# Designing a nanobody against a DUF2251 domain-containing protein

Target, a DUF2251 domain-containing protein: MQSLLFTPGDAYLAADSSTYPWYVVFEDEGVAAYFYACDRTRGTDDDAIVDAMLVYNVSSLRDPEKQRLASIQWSRDGMQAVMYLDGVAQGLFDFAKRIGSCRLDFPNFMAAQGETWRQSSHAWDDEALRTFESGLYAEPAN

Starting nanobody, numbered sequentially along the chain: QVQLQESGGGLVQPGGSLRLSCAASGTSSLYDGVGWYRQAPGKERELVASIGIMGTLRYAESVEGRFTISRDNVKNTLYLQMNSLKPEDTAMYYCRDKRRNSWGQGTQVTVSS

All structures and effects on binding here come from a model's predictions, not from measurements.

## CDR3 and CDR2 at the target's strands and loops

Step 1. What do G52S in CDR2 and R99Y in CDR3 do together?

Result: The modelled interaction gets stronger, and this variant becomes the parent sequence, on which mutations are made until another outranks it. Binder Arg99 formed a salt bridge with target Asp16 and lay against Tyr12 and Ala14, but sat near the target's positive Arg40. Tyr99 hydrogen-bonds to both Asp16 and Arg40 and rests on target Ala14 and Tyr23, plausibly relieving charge repulsion. Binder Ser52, like the glycine, only grazes target Glu27 and Glu29. This step cannot divide the credit between the mutations.

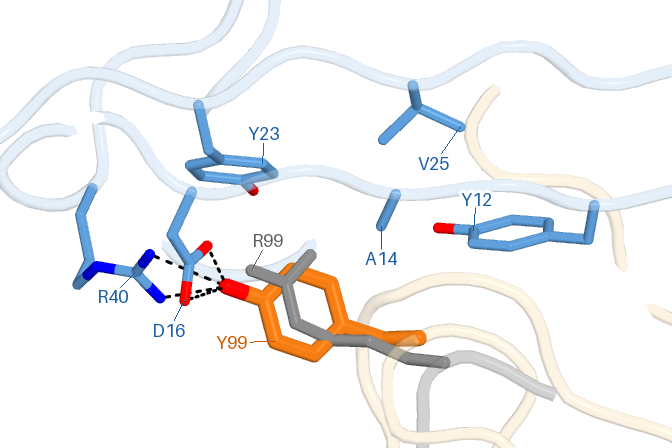
R99Y, with the old side chain gray, the new one orange, and target residues including Asp16, Tyr23 and Arg40 blue. Only one of the repeated predictions is pictured each time, with dashes for its possible hydrogen bonds; only those that persist from model to model count as bonds in the text.

Step 2. How does R58Y in CDR2 fare?

Result: Computed binding goes down, so the binder keeps Arg58. The arginine hydrogen-bonds to the backbone of target Gly9 and lies along Glu29, whereas tyrosine leans on target Gly30. New contacts elsewhere, including a hydrogen bond from binder Ser52 to Glu29, apparently do not compensate.

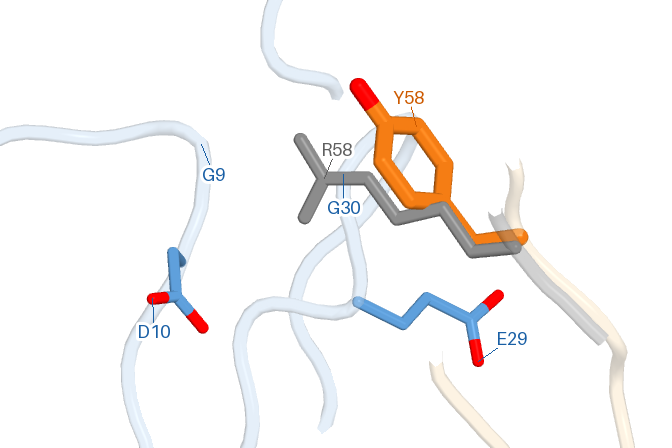
R58Y beside target Gly9, Asp10, Glu29 and Gly30.

Step 3. What happens when S52G restores the binder's original glycine?

Result: The variant ranks worse, which shows that Ser52 contributes, and the serine stays. Its contacts hardly explain why: serine brushes target Glu27 and Glu29, and glycine brushes only Glu27. Serine may restrain the loop, since glycine allows more backbone freedom.

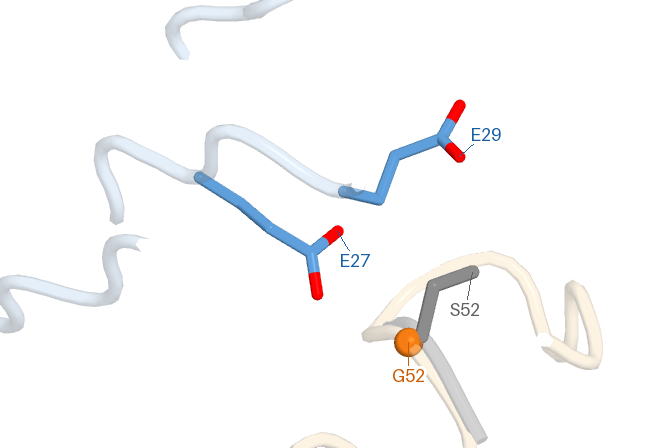
S52G near target Glu27 and Glu29.

Step 4. What if D32G in CDR1 accompanies S52G?

Result: The calculation strongly disfavors the pair. The backbone hydrogen bond at binder position 32 moves from target Tyr12 to Asp45, and position 52 again loses its faint contact with target Glu29. A glycine in each loop may leave both less well positioned.

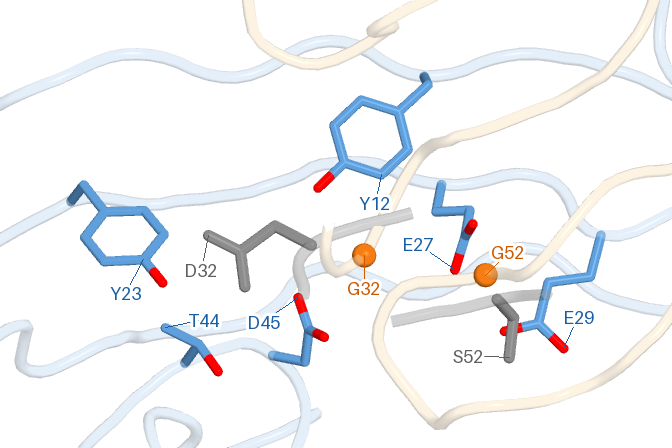
D32G and S52G with target Tyr12, Tyr23, Glu27, Glu29 and Asp45.

Step 5. How does the binder respond to M54Y in CDR2 with K98W in CDR3?

Result: Computed binding drops sharply. In the parent sequence, Met54 rests on target Tyr36, while Lys98 forms a salt bridge with target Asp10 and lies against Tyr12. The model cannot place the variant reliably, so its contacts are unknown. Tryptophan lacks the charge for that salt bridge, but either mutation could be responsible.

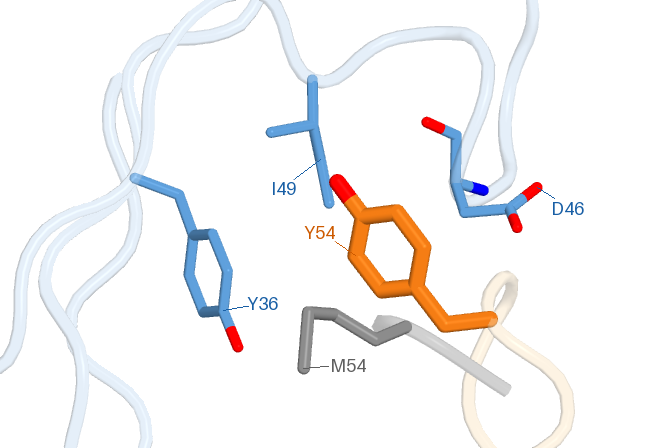
M54Y overlaid on the parent sequence's pose, near target Tyr36, Asp46 and Ile49.

Step 6. What comes of pairing K98W with R58H?

Result: This variant is far inferior by the score, and its position on the target is uncertain. It replaces both binder Lys98, the partner of target Asp10, and binder Arg58, which reaches target Gly9 and Glu29. Histidine is shorter than arginine and mostly neutral, so lost reach and lost charge beside an acidic surface are likely causes.

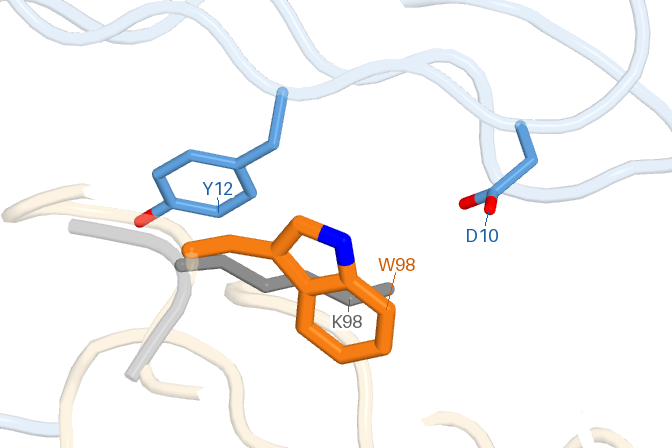
K98W overlaid on the parent sequence's pose, beside target Asp10 and Tyr12.

Step 7. What is the effect of S52R with R58N, which relocates an arginine within CDR2?

Result: The modelled interaction gets much weaker, and no dependable binding arrangement emerges. Asparagine may be too short to reach target Gly9 as binder Arg58 does, and arginine adds bulk where binder Ser52 sat lightly beside target Glu27 and Glu29. Preserving the loop's net charge is evidently not enough.

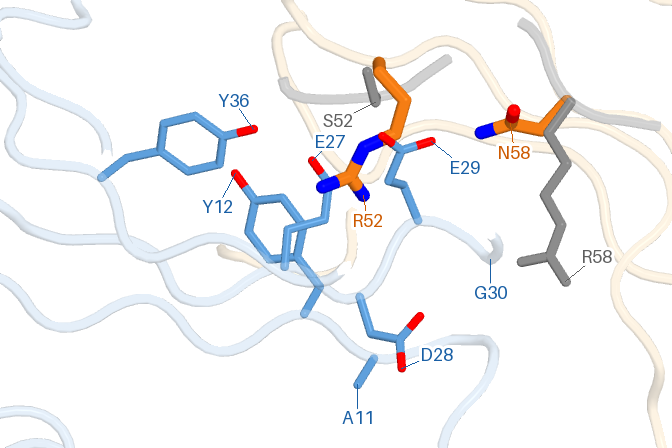
S52R and R58N overlaid on the parent sequence's pose, near target Tyr12, Glu27, Glu29 and Gly30.

## CDR2 and CDR1 around target Tyr36, Glu29 and Tyr12

Step 8. What does I53V, one carbon shorter, do in CDR2?

Result: It ranks worse, and the binder retains Ile53. Isoleucine nestles against target Val25, Tyr36 and Ile49. Valine keeps Tyr36, Ile49 and a backbone hydrogen bond to target Glu27, and adds packing against Tyr12 and Glu27. However, it loses Val25 and a backbone-to-backbone hydrogen bond with target Asp46, suggesting that it fills this hydrophobic patch less well.

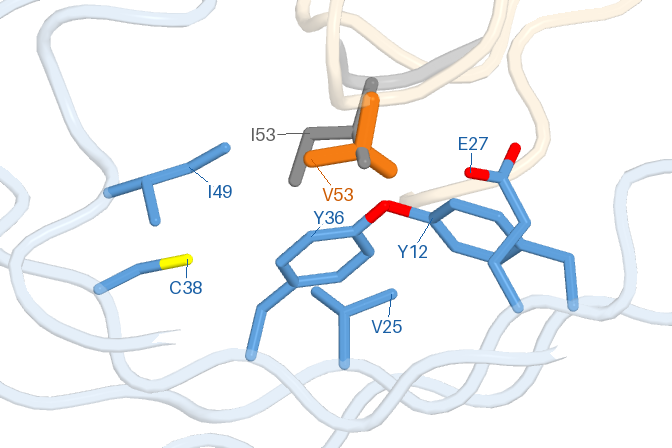
I53V among target Tyr12, Val25, Glu27, Tyr36 and Ile49.

Step 9. How do D32R and K98L perform together?

Result: They are heavily disfavored by the calculation, which gives no trustworthy placement. Binder Asp32 and Lys98 both contact target Tyr12 in the parent sequence. Leucine could mimic lysine's hydrocarbon stem but not its salt bridge to target Asp10, and reversing the charge at position 32 may add its own cost.

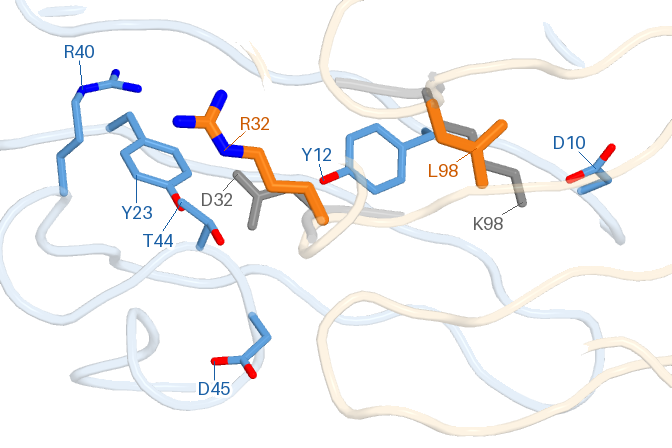
D32R and K98L overlaid on the parent sequence's pose, with target Asp10, Tyr12, Tyr23 and Arg40.

Step 10. What follows from T56L in CDR2?

Result: Computed binding is about the same, and the parent sequence keeps Thr56. Both side chains only skim target Glu29, which may explain the tolerance. Binder Met54 gains a contact with target Phe109, without evident benefit.

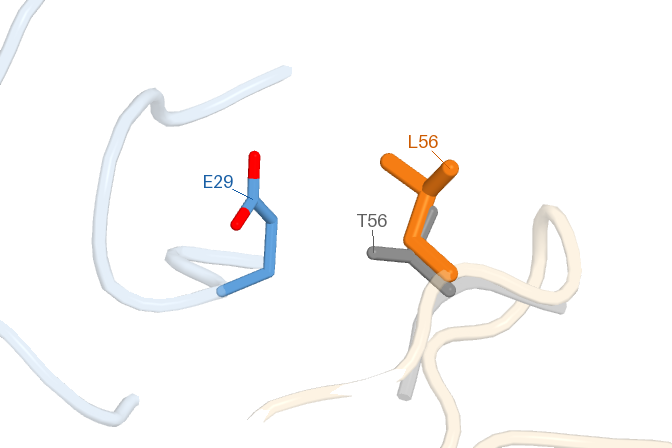
T56L next to target Glu29.

Step 11. What does D32G do alone?

Result: The modelled interaction weakens, so Asp32 stays in the binder. Its backbone hydrogen bond to target Tyr12 survives the mutation, leaving the decline unexplained by contacts, though extra flexibility is one possibility. D32G and S52G are thus each unfavorable alone, consistent with their larger joint effect in step 4.

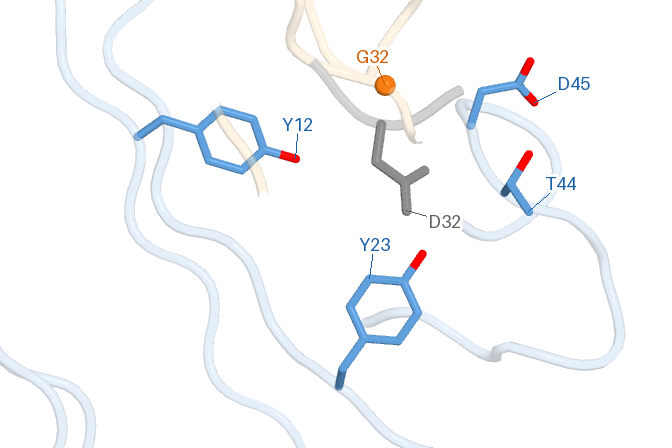
D32G with target Tyr12, Tyr23, Thr44 and Asp45.

Step 12. How does G33M, at the next CDR1 position, compare?

Result: It ranks far worse. Binder Gly33 makes only glancing contact with target Tyr12, and the methionine variant cannot be positioned with confidence. There may be no room for a long side chain, or the loop may need a backbone shape that glycine adopts easily.

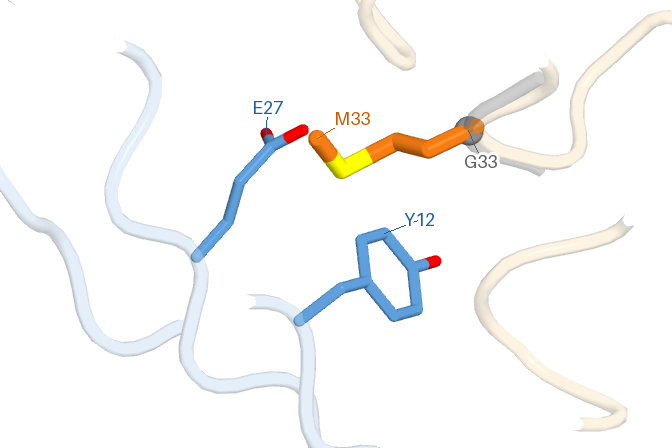
G33M overlaid on the parent sequence's pose, near target Tyr12 and Glu27.

## CDR1 and the target loop around Thr44

Step 13. What happens with Y31R in CDR1?

Result: Computed binding goes up, and Y31R joins G52S and R99Y in the parent sequence. Binder Tyr31 rested against target Thr44, whereas Arg31 hydrogen-bonds to the backbone of target Arg42, Gly43 and Asp46. Binder Gly33 also gains a backbone hydrogen bond to target Tyr12. Arginine can donate hydrogen bonds to several carbonyls at once, and its charge probably suits this aspartate-rich loop.

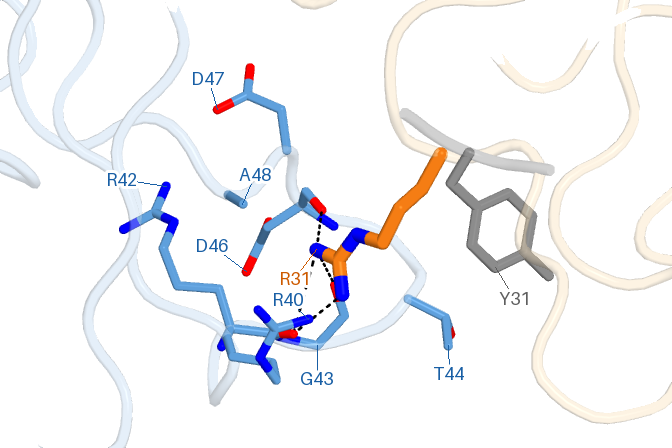
Y31R beside target Arg42, Gly43, Thr44 and Asp46.

Step 14. Where does R31F combined with S52R rank?

Result: It ranks far below the parent sequence, with no reliable model of the complex. Phenylalanine cannot supply the hydrogen bonds that binder Arg31 makes to the target loop. S52R was also part of the steep decline in step 7, so the loss cannot be assigned to R31F alone.

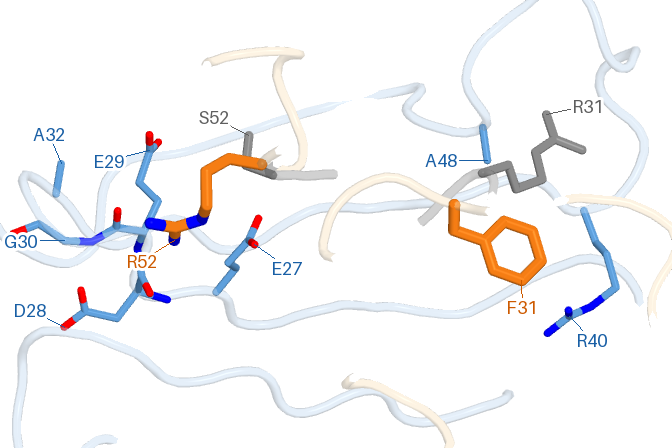
R31F and S52R overlaid on the parent sequence's pose, with target Glu27, Glu29, Arg40 and Ala48.

## The CDR2 and CDR3 contact surfaces

Step 15. What does I53L, a change of branching at equal size, do?

Result: The calculation has no clear preference, and Ile53 remains in the binder. Leucine touches the same target Val25, Tyr36 and Ile49 and keeps the backbone hydrogen bond to Glu27, while binder Ser52 settles against target Glu29. Taken with valine in step 8, this suggests that hydrophobic volume matters more here than exact shape.

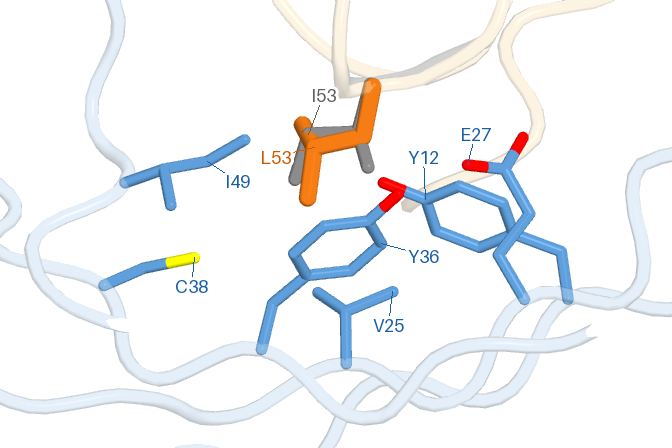
I53L among target Val25, Glu27, Tyr36 and Ile49.

Step 16. How does R58H fare alongside K98Y?

Result: The modelled interaction becomes much weaker, and the variant's placement is too uncertain to read contacts from. As in step 6, the binder gives up the positive side chains that meet target Gly9, Asp10 and Glu29. Tyrosine's hydroxyl at position 98 does not rescue the combination.

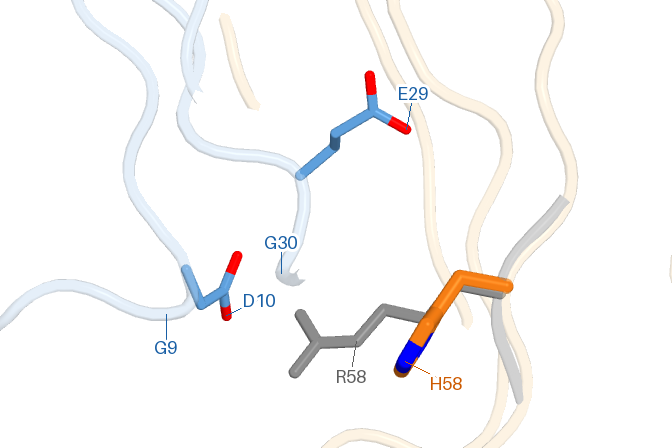
R58H overlaid on the parent sequence's pose, near target Gly9, Asp10, Glu29 and Gly30.

Step 17. What about K98Y together with S52R?

Result: Computed binding falls steeply. Unlike the serine, binder Arg52 forms salt bridges with target Asp10 and Glu27 and presses against Glu27 and Glu29. Binder Tyr98 still lies on target Tyr12 but lacks lysine's salt bridge to Asp10, and the backbone hydrogen bond to Tyr12 shifts from binder Gly33 to Asp32. These contacts do not readily explain so large a drop: new salt bridges are no guarantee of a better prediction.

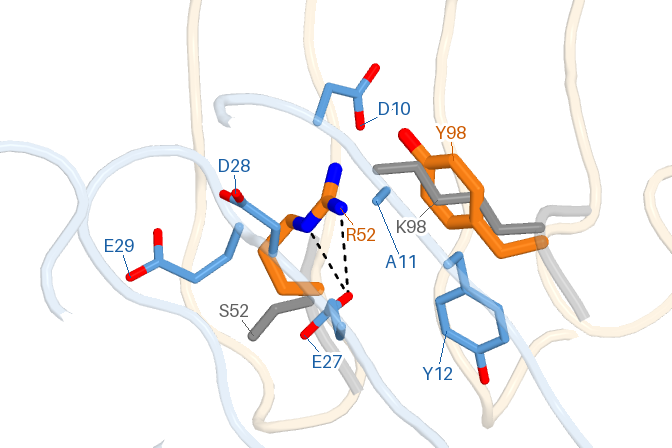
S52R and K98Y with target Asp10, Tyr12, Glu27 and Glu29.

Step 18. What is the combined effect of M54V and Y99W?

Result: The pair is far inferior by the score. Binder Val54 keeps methionine's contact with target Tyr36 but loses Phe109. Binder Trp99 spreads over target Tyr12, Ala14, Asp16 and Tyr23 without tyrosine's hydrogen bonds to Asp16 and Arg40, and binder Asp32 loses a hydrogen bond to Tyr23. Broader packing seems not to offset these losses, although neither mutation is tested alone.

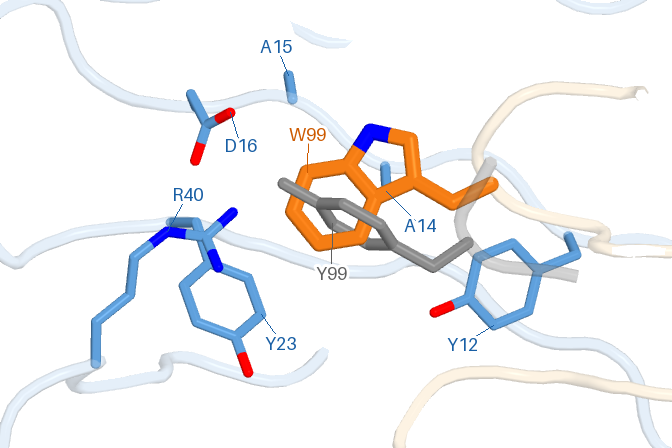
Y99W with target Tyr12, Ala14, Asp16, Tyr23 and Arg40.

## The whole interface

The best design is the parent sequence from step 13, carrying Y31R, G52S and R99Y. It ranks far better than the starting nanobody, and its interface is predicted with confidence.

Final sequence: QVQLQESGGGLVQPGGSLRLSCAASGTSSLRDGVGWYRQAPGKERELVASISIMGTLRYAESVEGRFTISRDNVKNTLYLQMNSLKPEDTAMYYCRDKYRNSWGQGTQVTVSS

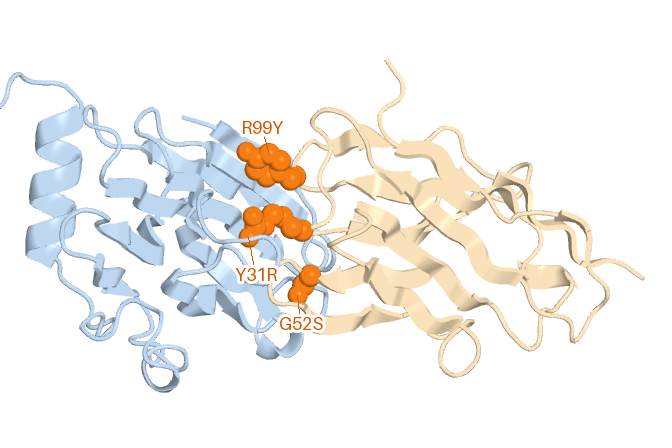
The final complex, with the target pale blue, the binder pale orange, and the side chains from Y31R, G52S and R99Y as orange spheres.

The predictions favor long, positive side chains at particular sites on this acidic target: binder Arg31 at the backbone of target Arg42, Gly43 and Asp46, and binder Arg58 at target Gly9 and Glu29. Binder Lys98 appears to belong with them, sharing target Asp10 with the binder's framework Tyr37. Every variant lacking Lys98 ranks far worse, though each carries another mutation too.

For packing, the predictions favor isoleucine or leucine at binder position 53, against target Val25, Tyr36 and Ile49. The best design also places its Met54 on target Tyr36 and Phe109, and its Tyr99 where the ring can pack and the side chain can hydrogen-bond to target Asp16 and Arg40. The evidence for those two comes only from paired mutations. The binder's small Asp32, Gly33 and Ser52 are each preferred to the replacements tried, while position 56 accepts threonine or leucine.

The calculation disfavors glycine at binder position 32 or 52, methionine at 33, valine at 53 and tyrosine at 58. It also disfavors every combination with arginine at 32 or 52, so the target's acidity alone is a poor guide to where a positive charge belongs.